# Substitutions in a minibinder against a 4-hydroxybenzoyl-CoA thioesterase domain protein

The target is a 4-hydroxybenzoyl-CoA thioesterase domain protein from Piscirickettsiaceae.

Target sequence: MKWQHPSPFILEHTVSEEDLDFLRHVNNKKYLSWLEWVSWQHSLSVGIDQALQQKVGKIMVVKQHELNYHAGCFLDDELLIGTWVGDQIGCCQRKRFYQIFRKSDQRLVFSGHTLWACMDLKTYRASVIPDEFIQPYLEN

Starting binder sequence: MKKKKFEAFVRLRIRVKGPDGKIVYENEPVDADEDATYEDYEKLGEKVLDEVLDKAFEKFRKQ

Modelled complex:
Amino acid sequence: MKWQHPSPFILEHTVSEEDLDFLRHVNNKKYLSWLEWVSWQHSLSVGIDQALQQKVGKIMVVKQHELNYHAGCFLDDELLIGTWVGDQIGCCQRKRFYQIFRKSDQRLVFSGHTLWACMDLKTYRASVIPDEFIQPYLEN
Amino acid sequence: MKKKKFEAFVRLRIRVKGPDGKIVYENEPVDADEDATYEDYEKLGEKVLDEVLDKAFEKFRKQ
Repeated sequence: MKWQHPSPFILEHTVSEEDLDFLRHVNNKKYLSWLEWVSWQHSLSVGIDQALQQKVGKIMVVKQHELNYHAGCFLDDELLIGTWVGDQIGCCQRKRFYQIFRKSDQRLVFSGHTLWACMDLKTYRASVIPDEFIQPYLEN
Repeated sequence: MKKKKFEAFVRLRIRVKGPDGKIVYENEPVDADEDATYEDYEKLGEKVLDEVLDKAFEKFRKQ
């Protein structure tokens, strides 16, 4: 696999019947479920959870998604779902990147990113990303 | 360069690209209501994403 990051956070998923629509195509929303899953698991793995968000009084909210569908997935495909965070963009924004590979042929089937903006929970305005959301990812 | 109140926080945009790297579908940015909670932002994002994917998938499918 040709990961665009030296140390991606990776989860494995095998395409199953529940991923398919009635036409036996992978439901295109399942890719998003996989991205959400890997992102949250990555966050938890570095110690960033809902309790920390509430303690700090800040959260990251989605500003933009870029989704690149490179190849289809089929029943029983074994997928590697990888993610990593990028550098800050200004004081208040940061990208999270994704790549999904099929193990059998090492095909890149999906890639993309989410642009996240930090929001203060009291004002609902853009806010500086707190060190509590930055430092855990730097320790890899 | 004036009306920063409504645009100040979040403008959701979703861009879907096909295998050739070209944009298959992209929505016009959507703002949440000024009184939206975090949960309201999440629901808005899910709904917009559903709609975008349905439209992009129709174009992406070569049926």

All structures and outcomes here are computed, not measured: each complex is predicted and then judged at its interface.

## 1. Phenylalanine 6 to asparagine

Changing the binder's phenylalanine 6 to asparagine gives a candidate that ranks far higher than the starting design. Phe6 sits in a loop and makes no lasting contact with the target, whereas Asn6 forms a hydrogen bond to the backbone of target Tyr124. A small amide suits an exposed stretch of backbone, whose polar groups a phenyl ring cannot satisfy.

Elsewhere, binder Thr37 settles against Tyr124 and binder Arg13 gains a hydrogen bond to target Gln64, while binder Asp50 loses its packing against target Lys29. The gain probably reflects better anchoring to the target loop that carries Tyr124. This candidate becomes the current lead.

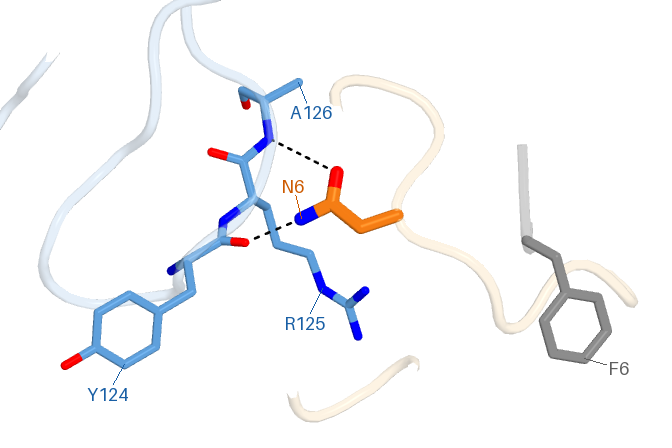
Phenylalanine 6 (gray) to asparagine (orange) beside target Tyr124, Arg125 and Ala126 (blue), with the old binder overlaid on the new pose. Each close-up shows one of several predicted models, with close polar atoms joined by dashes; the discussion ignores those that don't recur across predictions.

## 2. Arginine 15 to alanine

The substitution of arginine 15 to alanine ranks far lower than the current lead. Position 15 lies in the binder's first strand, which pairs with a target strand through backbone hydrogen bonds. Alanine keeps these bonds to target His65 and Leu67 but gives up the salt bridge to target Glu66, and binder Arg13 also loses its hydrogen bond to target Gln64. The side chain appears to contribute a good deal beyond the backbone pairing, and Arg15 stays.

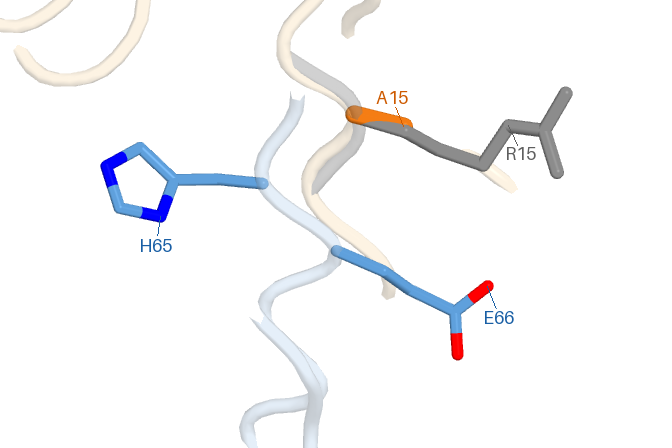
Arginine 15 to alanine, with target His65 and Glu66.

## 3. Glutamate 7 to lysine

Changing glutamate 7 to lysine leaves the ranking essentially unchanged. Neither residue holds a contact with the target from this binder loop, so the reversed charge presumably has little to attract or repel. The current lead keeps Glu7.

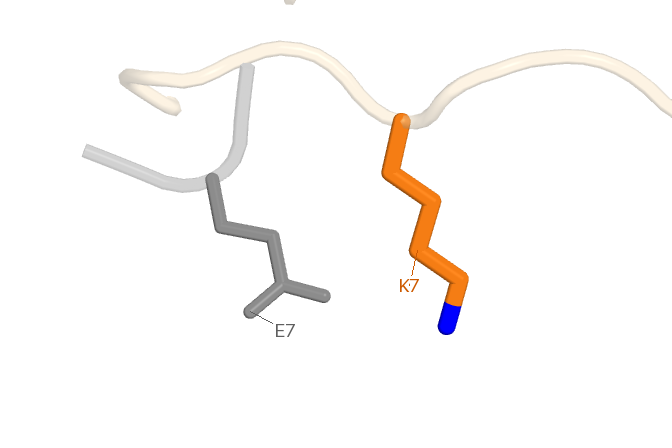
Glutamate 7 to lysine, with the old binder overlaid on the new pose and no target residue near enough to show.

## 4. Arginine 13 to tyrosine

A candidate that takes arginine 13 to tyrosine ranks about level with the current lead. At this strand position, both residues pair with the backbone of target Lys63 and His65, and both lie against target Gln64. Tyrosine lacks arginine's hydrogen bond to Gln64, at no evident cost, which suggests that the pairing and packing matter more here. Arg13 is retained.

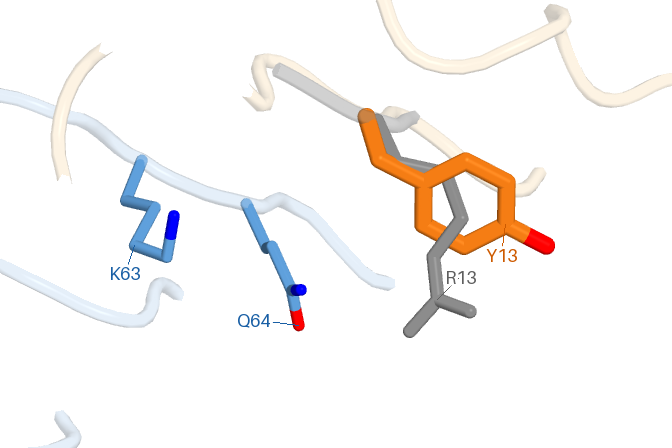
Arginine 13 to tyrosine, with target Lys63 and Gln64.

## 5. Glutamate 34 to glutamine

With glutamate 34 changed to glutamine, the design ranks about the same. Glu34, in a binder loop, only grazes target Arg125, and the neutral Gln34 has no consistent partner. Opposite charges can attract across an interface, but in this model the pair seems too loosely engaged to matter. The substitution is not carried forward.

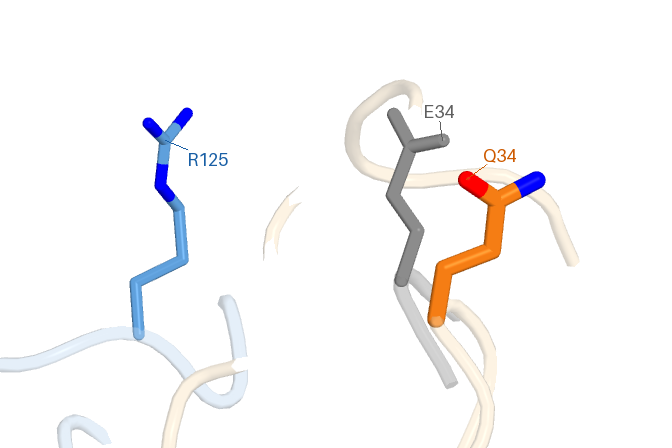
Glutamate 34 to glutamine, near target Arg125.

## 6. Valine 10 to aspartate

The substitution of valine 10 to aspartate ranks higher than the current lead. The backbone of this loop residue already forms a hydrogen bond to target Lys63. Aspartate preserves it and adds a salt bridge to the same lysine, and binder Tyr38 also comes into contact with target Leu121.

The likely benefit is that a carboxylate complements the lysine's positive charge, as valine's hydrocarbon side chain cannot. The current lead now carries Asn6 and Asp10.

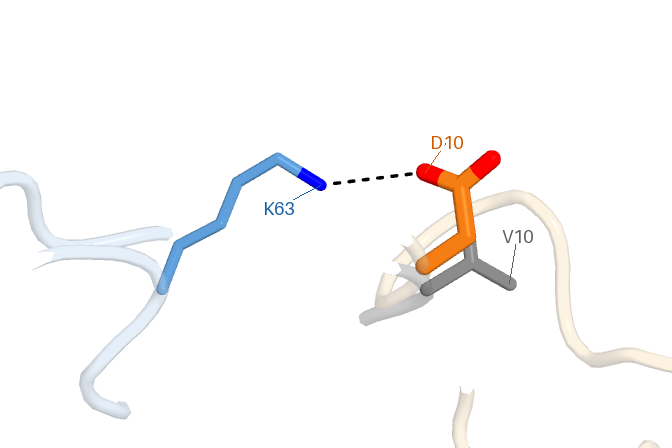
Valine 10 to aspartate, with target Lys63.

## 7. Arginine 61 to valine

Changing arginine 61 to valine makes no appreciable difference to the ranking. Near the end of the binder's helix, Arg61 brushes target Leu23, and the shorter valine makes no lasting contact. There seems to be little to lose at this edge of the interface, and Arg61 remains.

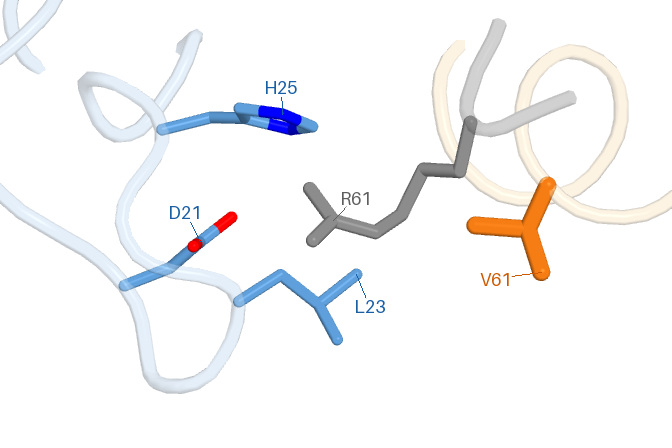
Arginine 61 to valine, near target Asp21, Leu23 and His25.

## 8. Arginine 15 to tyrosine

A candidate that takes arginine 15 to tyrosine ranks lower than the current lead. Tyr15 maintains the strand pairing with target His65 and Leu67, lies against target Gln64 and Glu66, and forms a hydrogen bond to Glu66. Binder Asn6 gains contact with target Arg125, while binder Tyr38 parts from target Leu121.

These contacts do not readily explain the drop, since Arg15 shows only its backbone bonds in the model of the current lead. Still, both alanine and tyrosine rank below arginine, which is consistent with a preference for positive charge beside Glu66. Arg15 is kept.

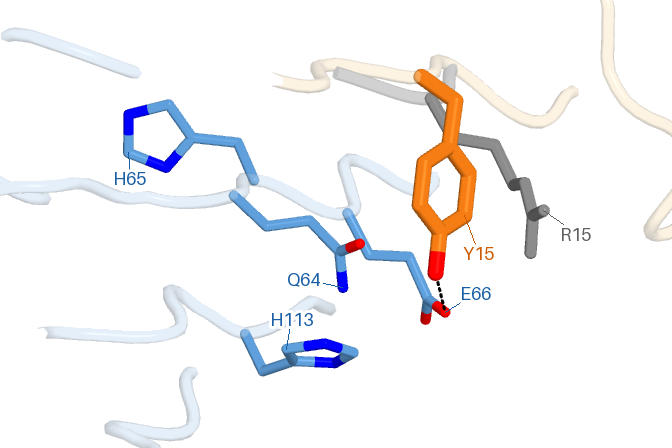
Arginine 15 to tyrosine, with target Gln64, His65, Glu66 and His113.

## 9. Phenylalanine 9 to asparagine

With phenylalanine 9 changed to asparagine, the design ranks far lower. From its loop, Phe9 rests in a largely nonpolar patch formed by target Val61, Ala117, Met119, Arg125 and Ala126. Asn9 holds none of these contacts. Its binder neighbors also let go: Asn6 loses the hydrogen bond to target Tyr124, and Ala8 leaves Ala126.

The ring therefore seems to anchor this part of the loop, and Phe9 stays. The same exchange is favorable at position 6, probably because the ring there has no target contacts to give up.

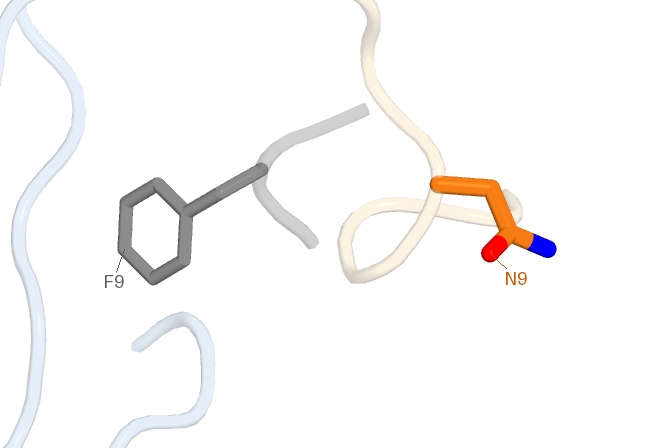
Phenylalanine 9 to asparagine, with the old binder overlaid on the new pose and no target residue near enough to show.

## 10. Arginine 11 to threonine

The substitution of arginine 11 to threonine ranks lower than the current lead. Arg11, in the same binder loop, has only glancing contact with target Lys63 and Gln64. Thr11 forms hydrogen bonds to Lys63 through both backbone and side chain, but neighboring Asp10 loses its own backbone bond to that lysine.

One reading is that threonine competes for a partner that is already well engaged, so the new bonds displace a better arrangement. The current lead keeps Arg11.

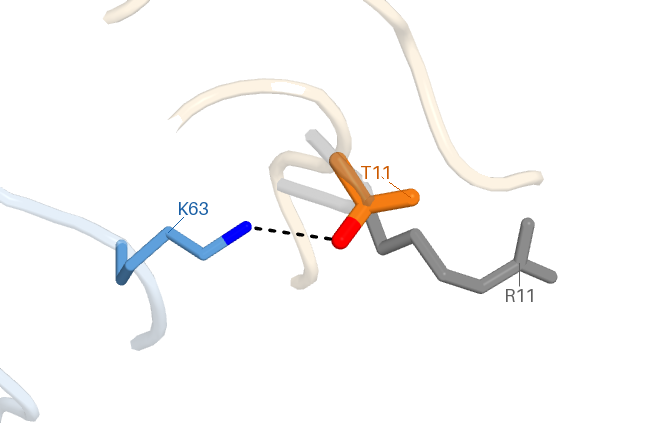
Arginine 11 to threonine, with target Lys63.

## 11. Phenylalanine 9 to glycine

Changing phenylalanine 9 to glycine gives a candidate that ranks far lower. With no side chain, Gly9 gives up the patch around target Val61 and Met119 and merely skims target Lys63. Binder Asn6 again loses its hydrogen bond to target Tyr124. Glycine may also loosen the loop, but the similar result with asparagine points to the missing ring as the shared cause. Phe9 is retained.

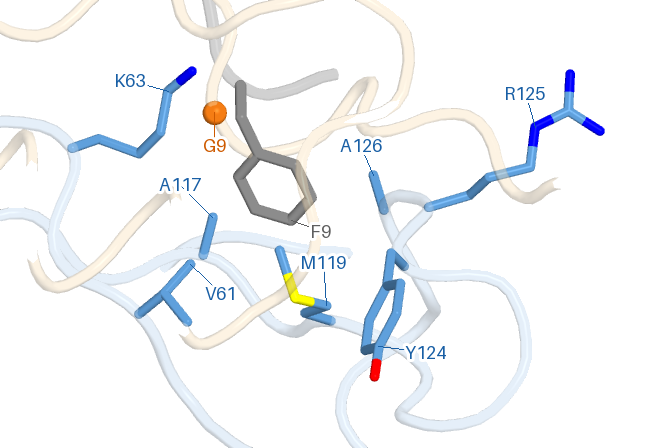
Phenylalanine 9 to glycine, with target Val61, Lys63, Ala117, Met119, Tyr124, Arg125 and Ala126.

## 12. Leucine 53 to glutamate

A candidate that takes leucine 53 to glutamate ranks far lower than the current lead. Leu53 projects from the binder's helix onto Lys29 and Leu32 of a target helix. With glutamate, the prediction cannot place the binder reliably, so no new contacts can be described.

Although glutamate could in principle pair with Lys29, burying a charge beside Leu32 would be costly, and this may account for the result. Leu53 stays.

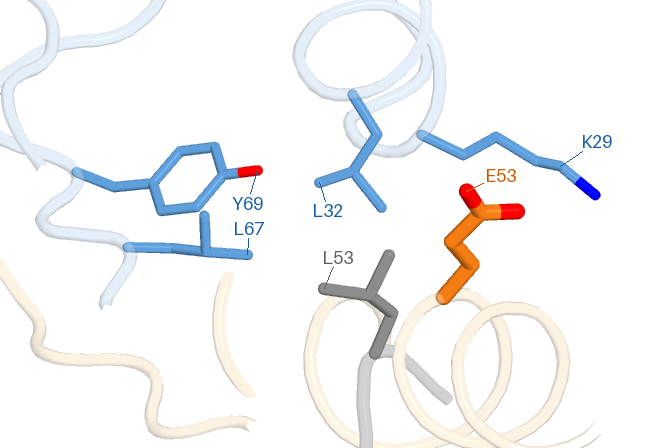
Leucine 53 to glutamate, with target Lys29, Leu32, Leu67 and Tyr69.

## 13. Glycine 45 to tyrosine

With glycine 45 changed to tyrosine, the design ranks higher. Gly45 lies in the binder's helix and has no persistent contact with the target. Tyr45 reaches across to rest against target Val62 and His65 and forms a hydrogen bond to the histidine.

The ring probably fills space that glycine leaves empty, and replacing a flexible glycine may also steady the helix. Tyr45 joins Asn6 and Asp10 in the current lead.

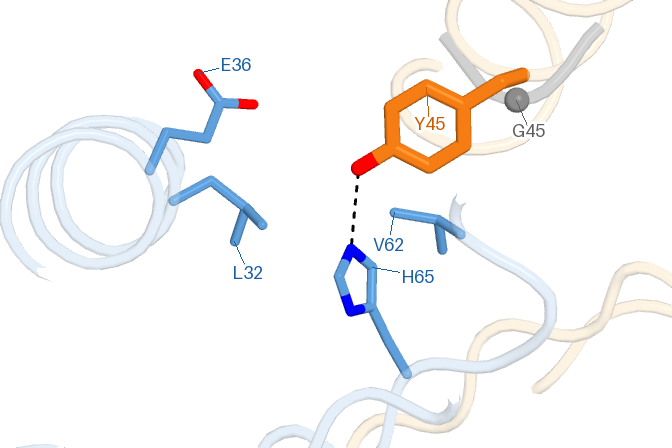
Glycine 45 to tyrosine, with target Leu32, Glu36, Val62 and His65.

## 14. Arginine 61 to lysine

The substitution of arginine 61 to lysine ranks on a par with the current lead. Arg61 now lies against target Leu23, a contact that lysine does not maintain. Since neither valine nor lysine shifts the ranking, the contact and the charge both appear dispensable. The substitution is not adopted.

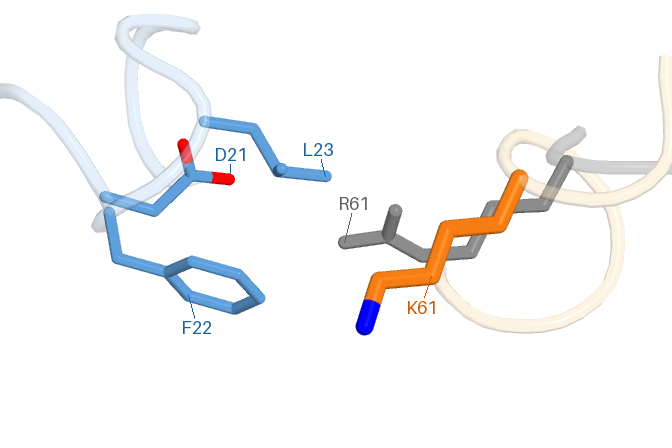
Arginine 61 to lysine, near target Asp21, Phe22 and Leu23.

## 15. Tyrosine 45 to phenylalanine

Changing tyrosine 45 to phenylalanine leaves the ranking about where it is. Removing the hydroxyl eliminates the hydrogen bond to target His65, but the ring still meets both Val62 and His65. Elsewhere, binder Arg11 gains a backbone hydrogen bond to target Gln64 and binder Phe57 reaches target Tyr69, while binder Tyr41 and Leu53 lose contact with target Val61 and Leu32, respectively.

Allowing for these shifts, the comparison suggests that the ring supplies most of the advantage over glycine. The current lead keeps Tyr45.

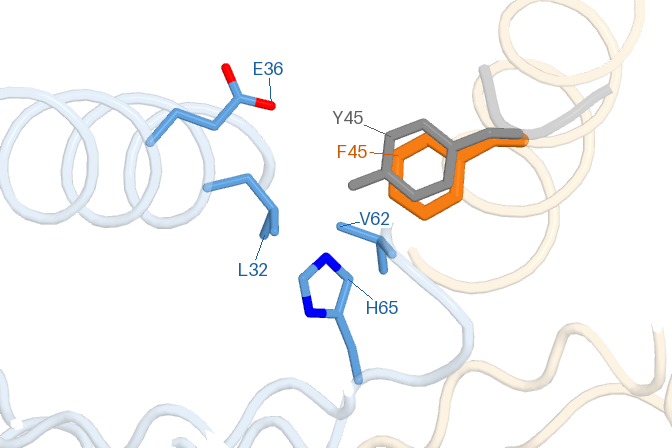
Tyrosine 45 to phenylalanine, with target Leu32, Glu36, Val62 and His65.

## 16. Tyrosine 38 to histidine

A candidate that takes tyrosine 38 to histidine ranks about the same as the current lead. Tyr38, early in the binder's helix, covers target Ile59, Val61, Met119 and Tyr124. The smaller histidine ring trades Val61 for target Leu121 and keeps the others, apparently an even exchange. Binder Glu46 also comes near the like charge of target Glu36, with no evident net penalty. Tyr38 remains.

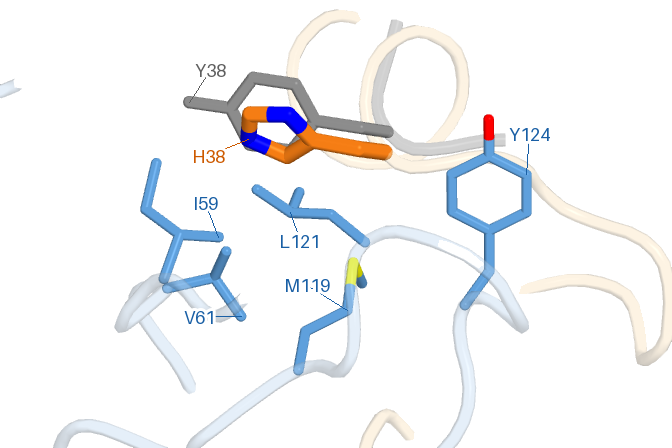
Tyrosine 38 to histidine, with target Ile59, Val61, Met119, Leu121 and Tyr124.

## 17. Leucine 12 to tyrosine

With leucine 12 changed to tyrosine, the design ranks lower. Leu12 sits just before the binder's first strand, in marginal contact with target Val62 and Lys63. Tyr12 lies more fully against Lys63. Binder Phe9 also gains contact with target Ala117 and Ala126, and binder Tyr41 with target Met119.

However, binder Asp10 loses its backbone hydrogen bond to Lys63, and Tyr41 loses both its contact with target Val61 and its hydrogen bond to the Val62 backbone. The bulkier residue may displace its neighbors from interactions worth more than those it adds. Leu12 is kept.

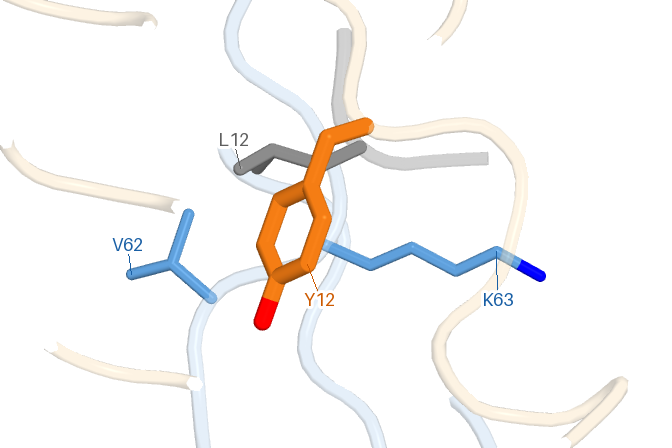
Leucine 12 to tyrosine, with target Val62 and Lys63.

## 18. Tyrosine 38 to isoleucine

The substitution of tyrosine 38 to isoleucine ranks roughly level with the current lead. Ile38 still meets target Ile59, Met119 and Tyr124, though not Val61, and binder Asp54 loses a salt bridge to target Lys29. Together with the histidine result, this suggests that side chains of quite different shape can cover the patch and that an aromatic ring is optional. Tyr38 stays.

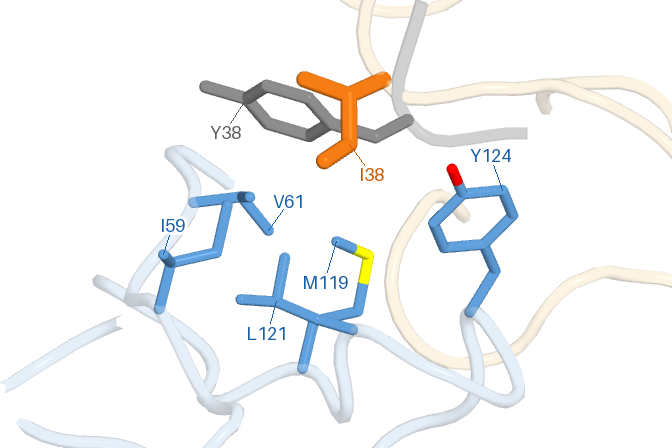
Tyrosine 38 to isoleucine, with target Ile59, Val61, Met119, Leu121 and Tyr124.

## 19. Lysine 4 to glutamate

Changing lysine 4 to glutamate has no clear effect on the ranking. Lys4, in the loop at the binder's amino terminus, only skirts target Arg125. Glutamate offers the complementary charge but forms no lasting contact, perhaps because the chain end is mobile. The substitution is not carried forward.

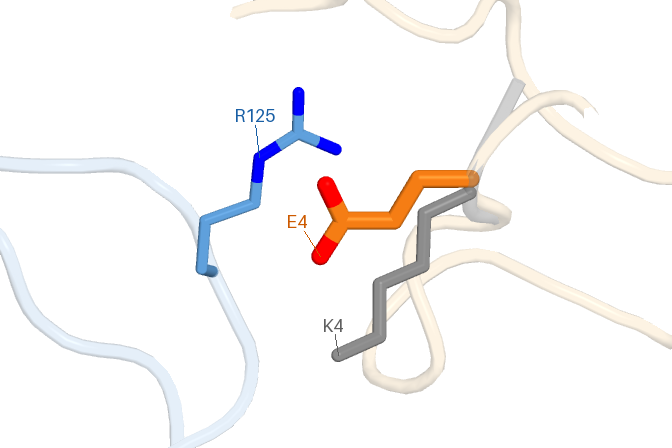
Lysine 4 to glutamate, near target Arg125.

## The final design and what the predictions favor

The best design overall is candidate 13, which combines phenylalanine 6 to asparagine, valine 10 to aspartate and glycine 45 to tyrosine. It ranks far higher than the starting design, and its interface is predicted with confidence.

Final binder sequence: MKKKKNEAFDRLRIRVKGPDGKIVYENEPVDADEDATYEDYEKLYEKVLDEVLDKAFEKFRKQ

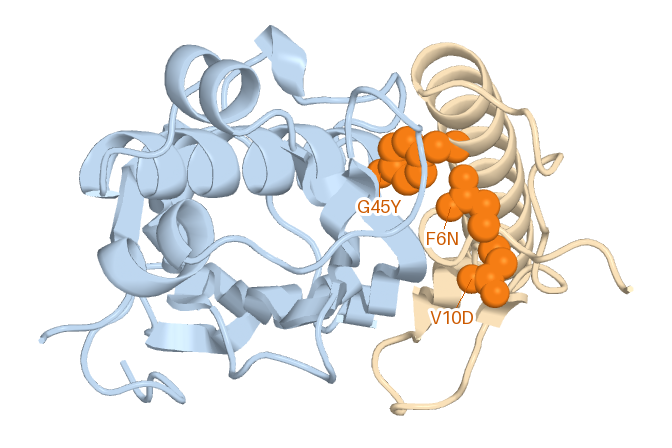
The whole final complex, with the target in pale blue, the binder in pale orange and the side chains that differ from the start as orange spheres.

The predictions favor a binder whose strand, from Arg13 to Lys17, pairs with the target backbone from Lys63 to Tyr69. Within that strand, arginine is preferred at position 15, beside target Glu66, while position 13 accepts arginine or tyrosine. In the preceding loop, they favor a phenyl ring at position 9 for the nonpolar patch around target Met119, a small amide at position 6 for the backbone of target Tyr124, and an acidic side chain at position 10 for target Lys63.

Along the binder's helix, the favored residues are an aromatic at position 45, against target Val62 and His65, and the nonpolar leucine at position 53, against target Lys29 and Leu32. Position 38 covers target Ile59 and Met119 about equally well with tyrosine, histidine or isoleucine. The substitutions tried at binder positions 4, 7, 34 and 61 make little difference.

The predictions argue against removing the binder's Phe9 ring, exchanging Arg15 for an uncharged residue, or placing an acid at position 53. They also disfavor threonine at position 11 and tyrosine at position 12, each of which gains contact with target Lys63 while binder Asp10 loses its backbone hold on that residue.